Target: isoform 6 of RNA-binding protein 26.

Target sequence: MVSKMIIENFEALKSWLSKTLEPICDADPSALAKYVLALVKKDKSEKELKALCIDQLDVFLQKETQIFVEKLFDAVNTKSYLPPPEQPSSGSLKVEFFPHQEKDIKKEEVTICVNTLQVI

Starting binder sequence: PSEEEELKMIMAYLLRFSIRRLRRAKRLAKQGDKEAEEFYRKYAPKNERLIYEYFPDDPETMEELLRMVN

Predicted structure:
């Protein structure tokens, strides 16, 4: 089975990318993070994605490109871009997670929002 | 806007920023900065490649960005 990158949470990865890019990027790190996310979403093997990222990001990160790409792929493969799982401790940590189901069920935003992905 | 259209807008922003760095490097090269000259020679064609890759159907954006590179 060929190794493929698995990204469990694109918003967590985007946040991690922004934070990681901030000290090494002169451009807006949020914009560059979105670009990187688009690159890694492509349906390619991990080896192909790594080569693509190195080639494409060289324009924006120059000498920092290699180190960043290695850090990115390590973070994805070890899942270290994800926030720590909720730890068992005294207290109601579930309350802090906000009732996710309440908003999904009661709001019509999921179905009523026109799927702009069809516009292509 | 679609995801592809959003990506093109992001790329246009990133390229404008990158090209401003190229123009600064070109100015420094004219003042004798050898490191800036090498930066410009290496990265100008790479920026042009991305312009052609992302904006083949948007001649206004392509023209703007290519003009800035030169």

All structures and binding effects described here were predicted, and none was measured.

## Candidate 1: Y13E/R21K

With Y13E/R21K swapped in, the binder was predicted to bind about as well as the starting design, which remained the incumbent. In helix 1, Tyr13 had packed against target Asp28 and Ala31 and hydrogen-bonded to the Asp28 backbone; Glu13 instead placed a like charge near that aspartate. Binder Lys21 kept the arginine's hydrogen bond to target Gln62 and added a salt bridge with target Asp26, possibly offsetting the repulsion.

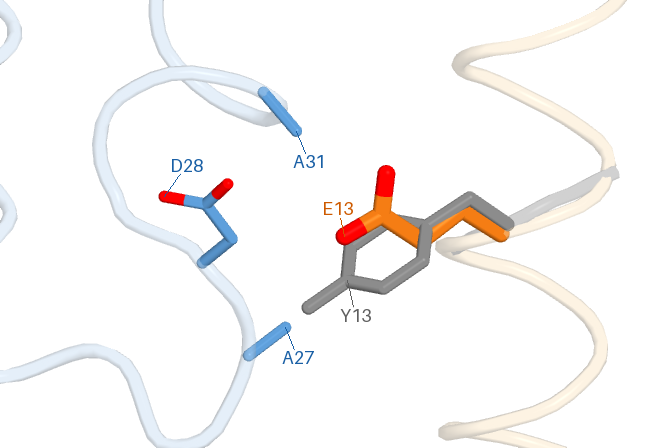
Y13E, with the old side chain in gray, the new one in orange and target Ala27, Asp28 and Ala31 in blue. Only one of the repeated predictions is pictured each time, with dashes for its possible hydrogen bonds; a bond that most other predictions lack is treated as absent in the text.

## Candidate 2: Y13F/Y54L

As a result of Y13F/Y54L, predicted affinity decreased. Binder Phe13 preserved the ring packing but lacked the hydroxyl for bonding to the target Asp28 backbone. In helix 2, Tyr54 had packed against and hydrogen-bonded to target Tyr35, which Leu54 scarcely reached. Binder Leu50 and Glu53 also lost contacts with target Phe60 and Gln56, respectively. Since candidate 1 had tolerated losing Tyr13, looser helix 2 packing was a plausible cause.

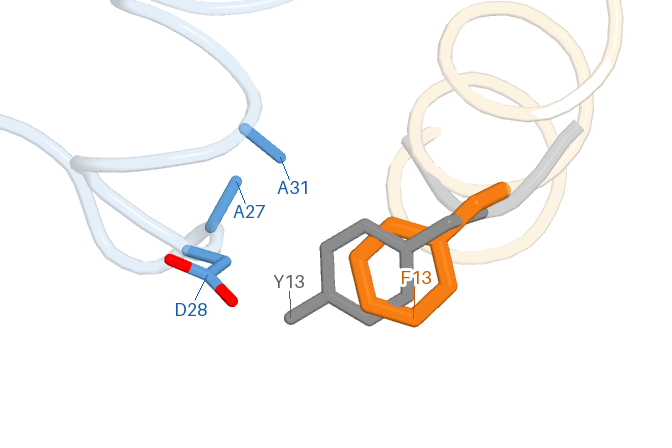
Y13F beside target Ala27, Asp28 and Ala31.

## Candidate 3: L7A/K46L

The computed effect of L7A/K46L was to lower affinity. Leu7 in helix 1 had rested against target Tyr35 and Ala38, whereas the shorter alanine made no lasting contact. In helix 2, the uncharged Leu46 could not replace the salt bridge from Lys46 to target Asp58. Either loss could have been responsible.

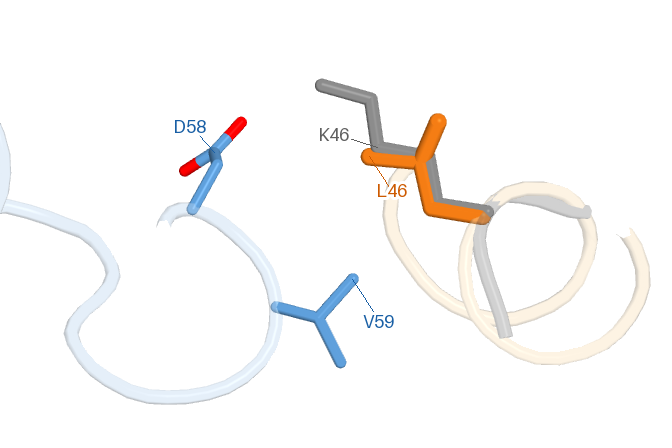
K46L near target Asp58 and Val59, with the old binder superimposed on the new pose.

## Candidate 4: E6L/R49Y

The binder bearing E6L/R49Y was predicted to hold the target less well than the incumbent. Salt bridges disappeared from both helices: binder Glu6 with target Lys34, and binder Arg49 with target Asp55. Leu6 found no stable partner and Tyr49 only grazed target Gln56, suggesting that neutral bulk was a poor replacement for complementary charge at one or both sites.

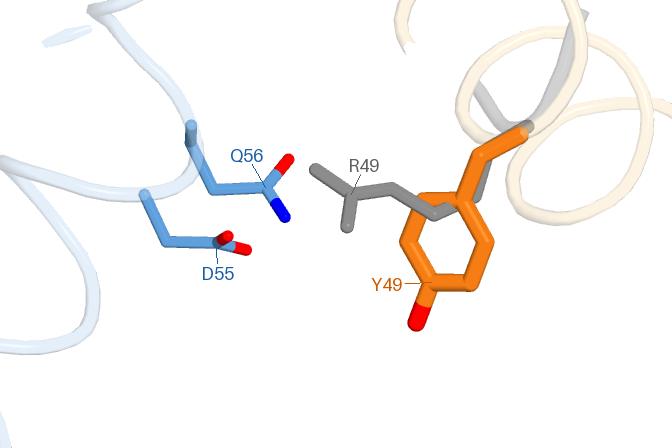
R49Y with target Asp55 and Gln56.

## Candidate 5: K46H/E53Y

For the K46H/E53Y variant, modelled affinity fell relative to the incumbent. Binder His46 packed against target Val59 but, as expected of a mostly neutral side chain, formed no salt bridge with target Asp58. Farther along helix 2, Tyr53 gave up the glutamate's hydrogen bond to target Gln56 and gained nothing persistent. As in candidate 3, a decline accompanied the loss of charge at position 46.

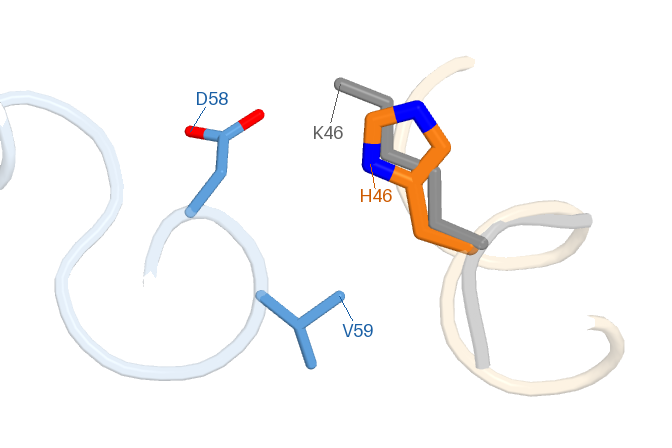
K46H alongside target Asp58 and Val59.

## Candidate 6: M11I/L14A

When M11I/L14A was applied, binding was expected to weaken. Leu14 in helix 1 had occupied a hydrophobic patch formed by target Ala31, Leu32, Tyr35 and Phe60, of which alanine reached only Phe60. Binder Ile11 retained the methionine's contact with target Tyr35 but not with Phe60. Poorer coverage of this patch probably outweighed a new hydrogen bond from binder Tyr54 to target Gln56.

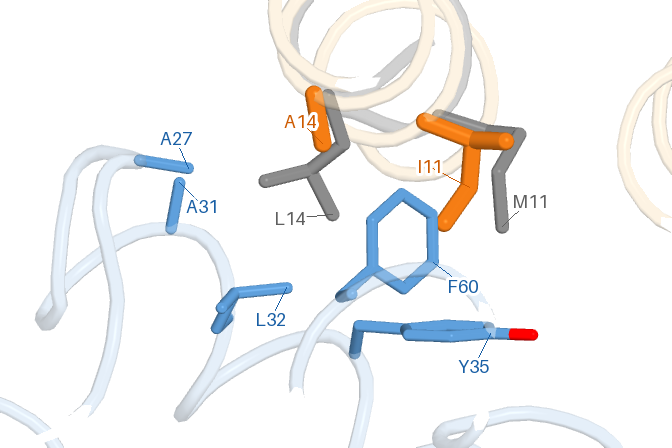
L14A and M11I with target Ala27, Ala31, Leu32, Tyr35 and Phe60.

## Candidate 7: I10M/L50M

Swapping in I10M/L50M gave a weaker predicted binder. In helix 1, Met10 stayed against target Lys34 but exchanged target Ala31 for Tyr35. In helix 2, Met50 stayed against target Val59 but exchanged target Phe60 for Gln56. Hydrogen bonds from binder Tyr13 and Glu53 were lost, although Tyr54 gained one. Both substitutions conserved hydrophobicity, so side-chain shape appeared to matter too.

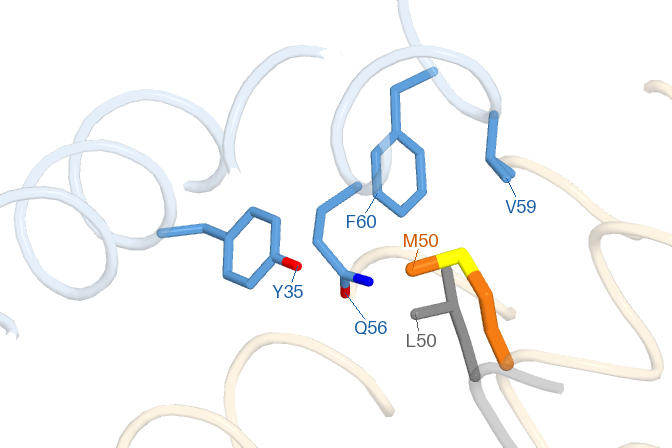
L50M among target Tyr35, Gln56, Val59 and Phe60.

## Candidate 8: A36G/A44R

As a result of A36G/A44R, computed affinity increased. These helix 2 substitutions removed a methyl group at position 36 and added a long, positively charged side chain at position 44. Neither position engaged the target consistently before or after, so direct contacts did not explain the gain. Both substitutions were carried forward in the new incumbent.

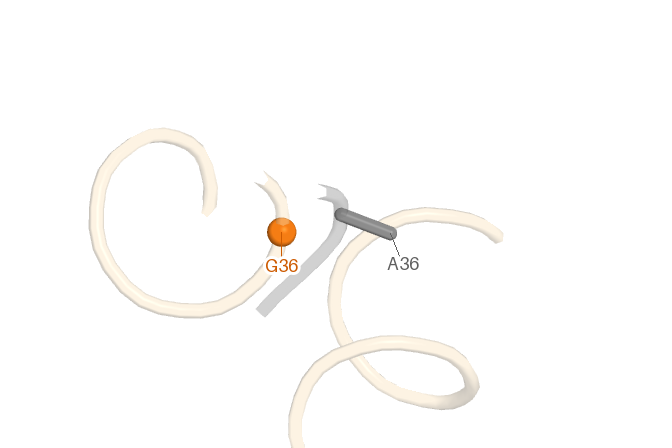
A36G, with no target residue near enough to be shown.

## Candidate 9: L7S/Y43L

The effect of L7S/Y43L was to lower predicted affinity sharply. Tyr43 in helix 2 had lain across target Asp58, Val59 and Gln62 while hydrogen-bonding to Asp58; leucine kept only the Gln62 contact. The small, polar binder Ser7 lost the leucine's packing against target Tyr35 and merely brushed Ala38. Loosening both helices at once may have accounted for the size of the decline.

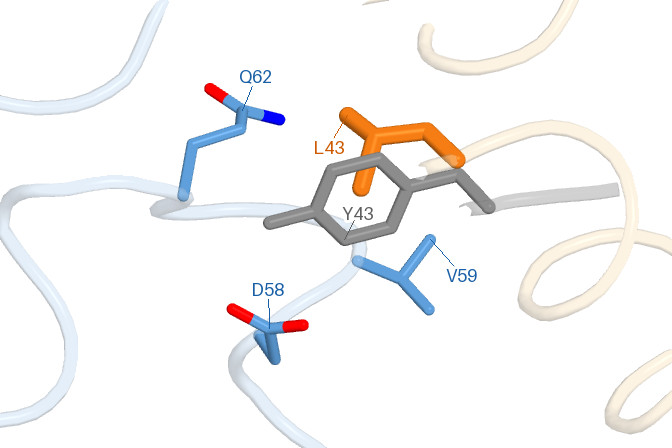
Y43L facing target Asp58, Val59 and Gln62.

## Candidate 10: E3D/Y13R

The binder bearing E3D/Y13R was predicted to hold the target about as well as the incumbent, which was retained. Near the start of helix 1, the incumbent's Glu3 formed a salt bridge with target Lys41 that the shorter Asp3 did not. Binder Arg13 replaced the tyrosine's packing and backbone hydrogen bond with a salt bridge to target Asp28. Having accepted either charge in paired substitutions, position 13 appeared permissive.

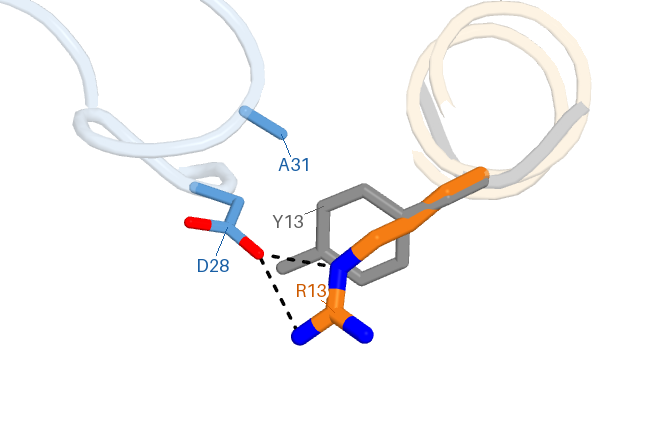
Y13R near target Asp28 and Ala31, with the old binder overlaid on the new pose.

## Candidate 11: E3N/L50A

For the E3N/L50A variant, modelled affinity dropped below that of the incumbent. Binder Ala50 no longer reached target Val59 and Phe60, and its neighbor Arg49 lost the salt bridge with target Asp55. Binder Asn3 lacked the bridge to target Lys41, but candidate 10 had tolerated that loss, making the missing leucine the likelier cause.

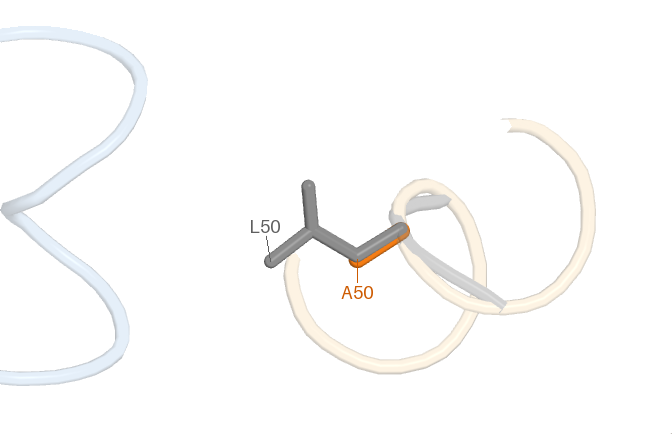
L50A, with the old binder superimposed on the new pose and no target residue close enough to draw.

## Candidate 12: R21M/Y43T

When R21M/Y43T was applied, binding was expected to weaken greatly. The incumbent's Arg21 formed a salt bridge with target Asp26 and hydrogen bonds to target Gln62 and the Phe60 backbone, none of which the nonpolar methionine reproduced. Binder Thr43, much shorter than tyrosine, lost target Asp58 and only skimmed Val59 and Gln62. The costs of the two substitutions could not be separated.

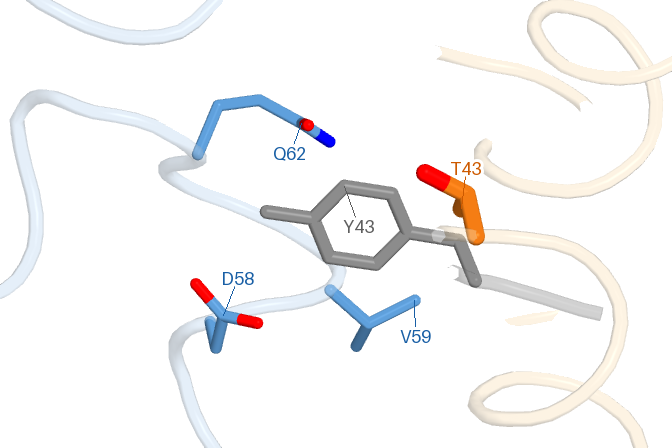
Y43T with target Asp58, Val59 and Gln62.

## Candidate 13: R21K/K46R

The computed effect of R21K/K46R was to leave affinity roughly unchanged, and the incumbent stood. Binder Lys21 kept the interactions with target Asp26 and Gln62, though not with the Phe60 backbone. Binder Arg46 kept the salt bridge with target Asp58 but not the packing against Val59. At both positions, positive charge seemed more important than which residue supplied it.

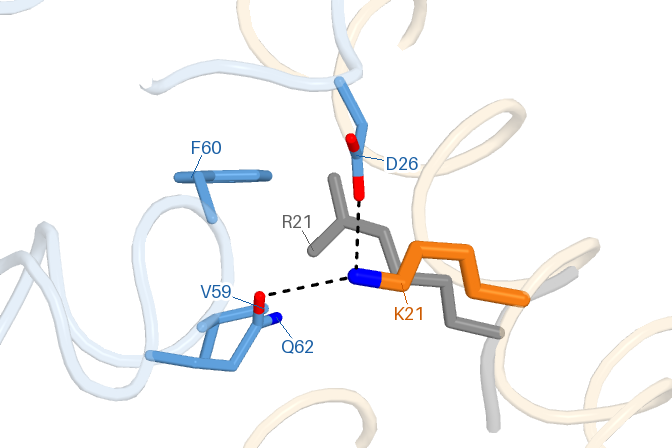
R21K beside target Asp26, Val59, Phe60 and Gln62.

## Candidate 14: F17Y/L50R

The binder bearing F17Y/L50R was predicted to bind less tightly than the incumbent. In helix 1, Tyr17 kept the phenylalanine's contact with target Ala27 and added one with Asp26. Binder Arg50 left target Val59 and Phe60, forming a salt bridge with target Asp55 and hydrogen bonds to its backbone and to Gln56. These polar gains apparently did not repay the lost hydrophobic packing, although a cost from Tyr17 was not excluded.

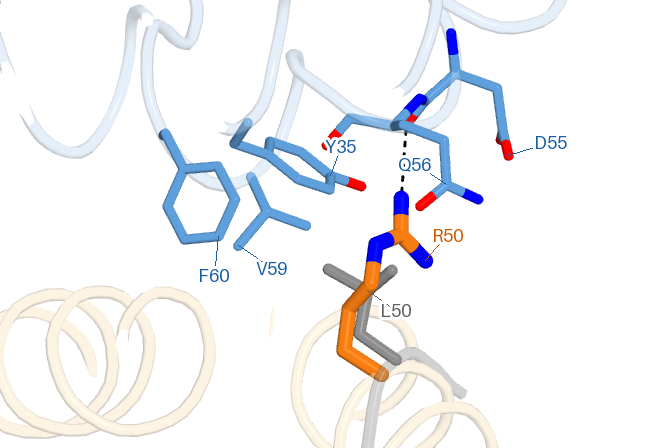
L50R among target Tyr35, Asp55, Gln56, Val59 and Phe60.

## Candidate 15: Y43D/K46R

For the Y43D/K46R variant, modelled affinity fell far below that of the incumbent. Binder Asp43 hydrogen-bonded to target Gln62 but lost the tyrosine's packing and its bond to target Asp58. Binder Arg46 maintained its contacts with target Asp58 and Val59 and also bonded to Gln62, while binder Arg21 lost its own bond there. Because K46R had been tolerated in candidate 13, replacement of Tyr43 was the probable cause.

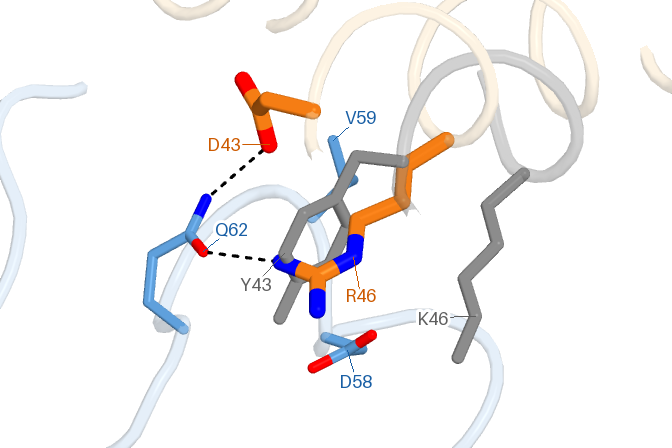
Y43D and K46R with target Asp58, Val59 and Gln62.

## Candidate 16: E4A/N70Q

When E4A/N70Q was applied, binding was expected to strengthen. Neither position 4 in helix 1 nor position 70 in the binder's terminal loop made sustained target contact in either design, leaving the gain unexplained by the interface. Alanine generally favors helices, but its contribution was not isolated. Both substitutions joined A36G/A44R in the incumbent.

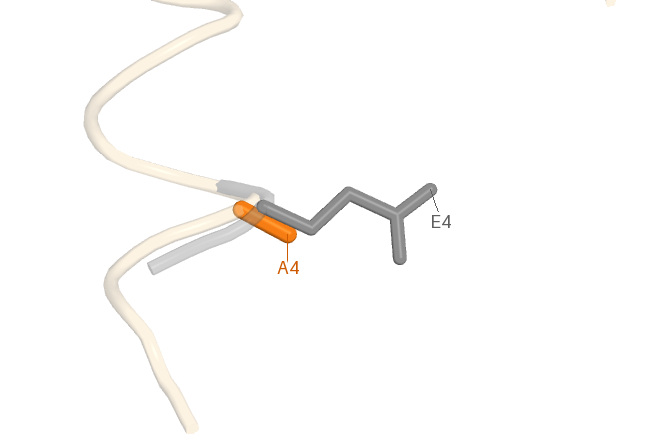
E4A, with no target residue close enough to appear.

## Candidate 17: L14Q/F39L

With L14Q/F39L swapped in, predicted binding ended up weaker than the incumbent's. Binder Gln14 still touched target Leu32 and Phe60 but lost Tyr35, and it hydrogen-bonded to the target Asp28 backbone in place of binder Tyr13. In helix 2, Leu39 hardly met target Gln62, against which Phe39 had packed. A polar amide in the hydrophobic patch, the missing ring, or both may have been responsible.

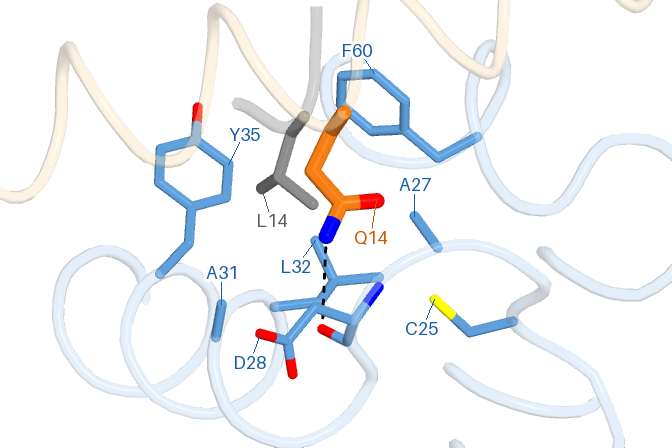
L14Q with nearby target residues, including Asp28, Leu32, Tyr35 and Phe60.

## Final design and target preferences

The best design overall was candidate 16, which carried E4A/A36G/A44R/N70Q and was predicted to bind better than the starting design, with a confidently modelled interface.

Final binder sequence: PSEAEELKMIMAYLLRFSIRRLRRAKRLAKQGDKEGEEFYRKYRPKNERLIYEYFPDDPETMEELLRMVQ

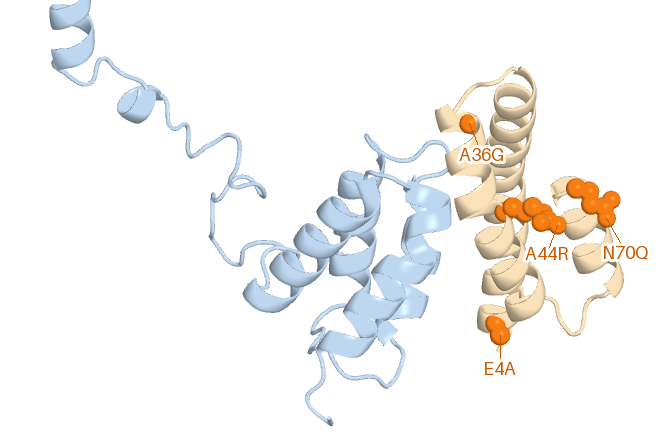
The final complex, with the target in pale blue, the binder in pale orange and side chains that differ from the start as orange spheres.

The predicted gains came from positions without stable target contacts, whereas interface substitutions at best matched the incumbent. Because substitutions were paired, preferences at single positions remained inferences.

The predictions favored hydrophobic coverage of target Leu32, Tyr35, Ala38, Val59 and Phe60, supplied chiefly by binder Leu7, Leu14 and Leu50, with Met11 alongside. They most clearly favored tyrosine at binder position 43, spanning target Asp58, Val59 and Gln62, since every replacement accompanied a large decline. Around this core they favored lysine or arginine at binder positions 21 and 46, facing target Asp26 and Asp58. More tentatively, they supported keeping binder Glu6 and Arg49 opposite target Lys34 and Asp55, and binder Tyr54 beside target Tyr35. Binder positions 3 and 13 appeared more tolerant.

The changes to avoid, according to the predictions, were removing the Tyr43 ring, shortening the core leucines or making them polar, exchanging Leu50 even for methionine, and neutralizing positions 21 and 46.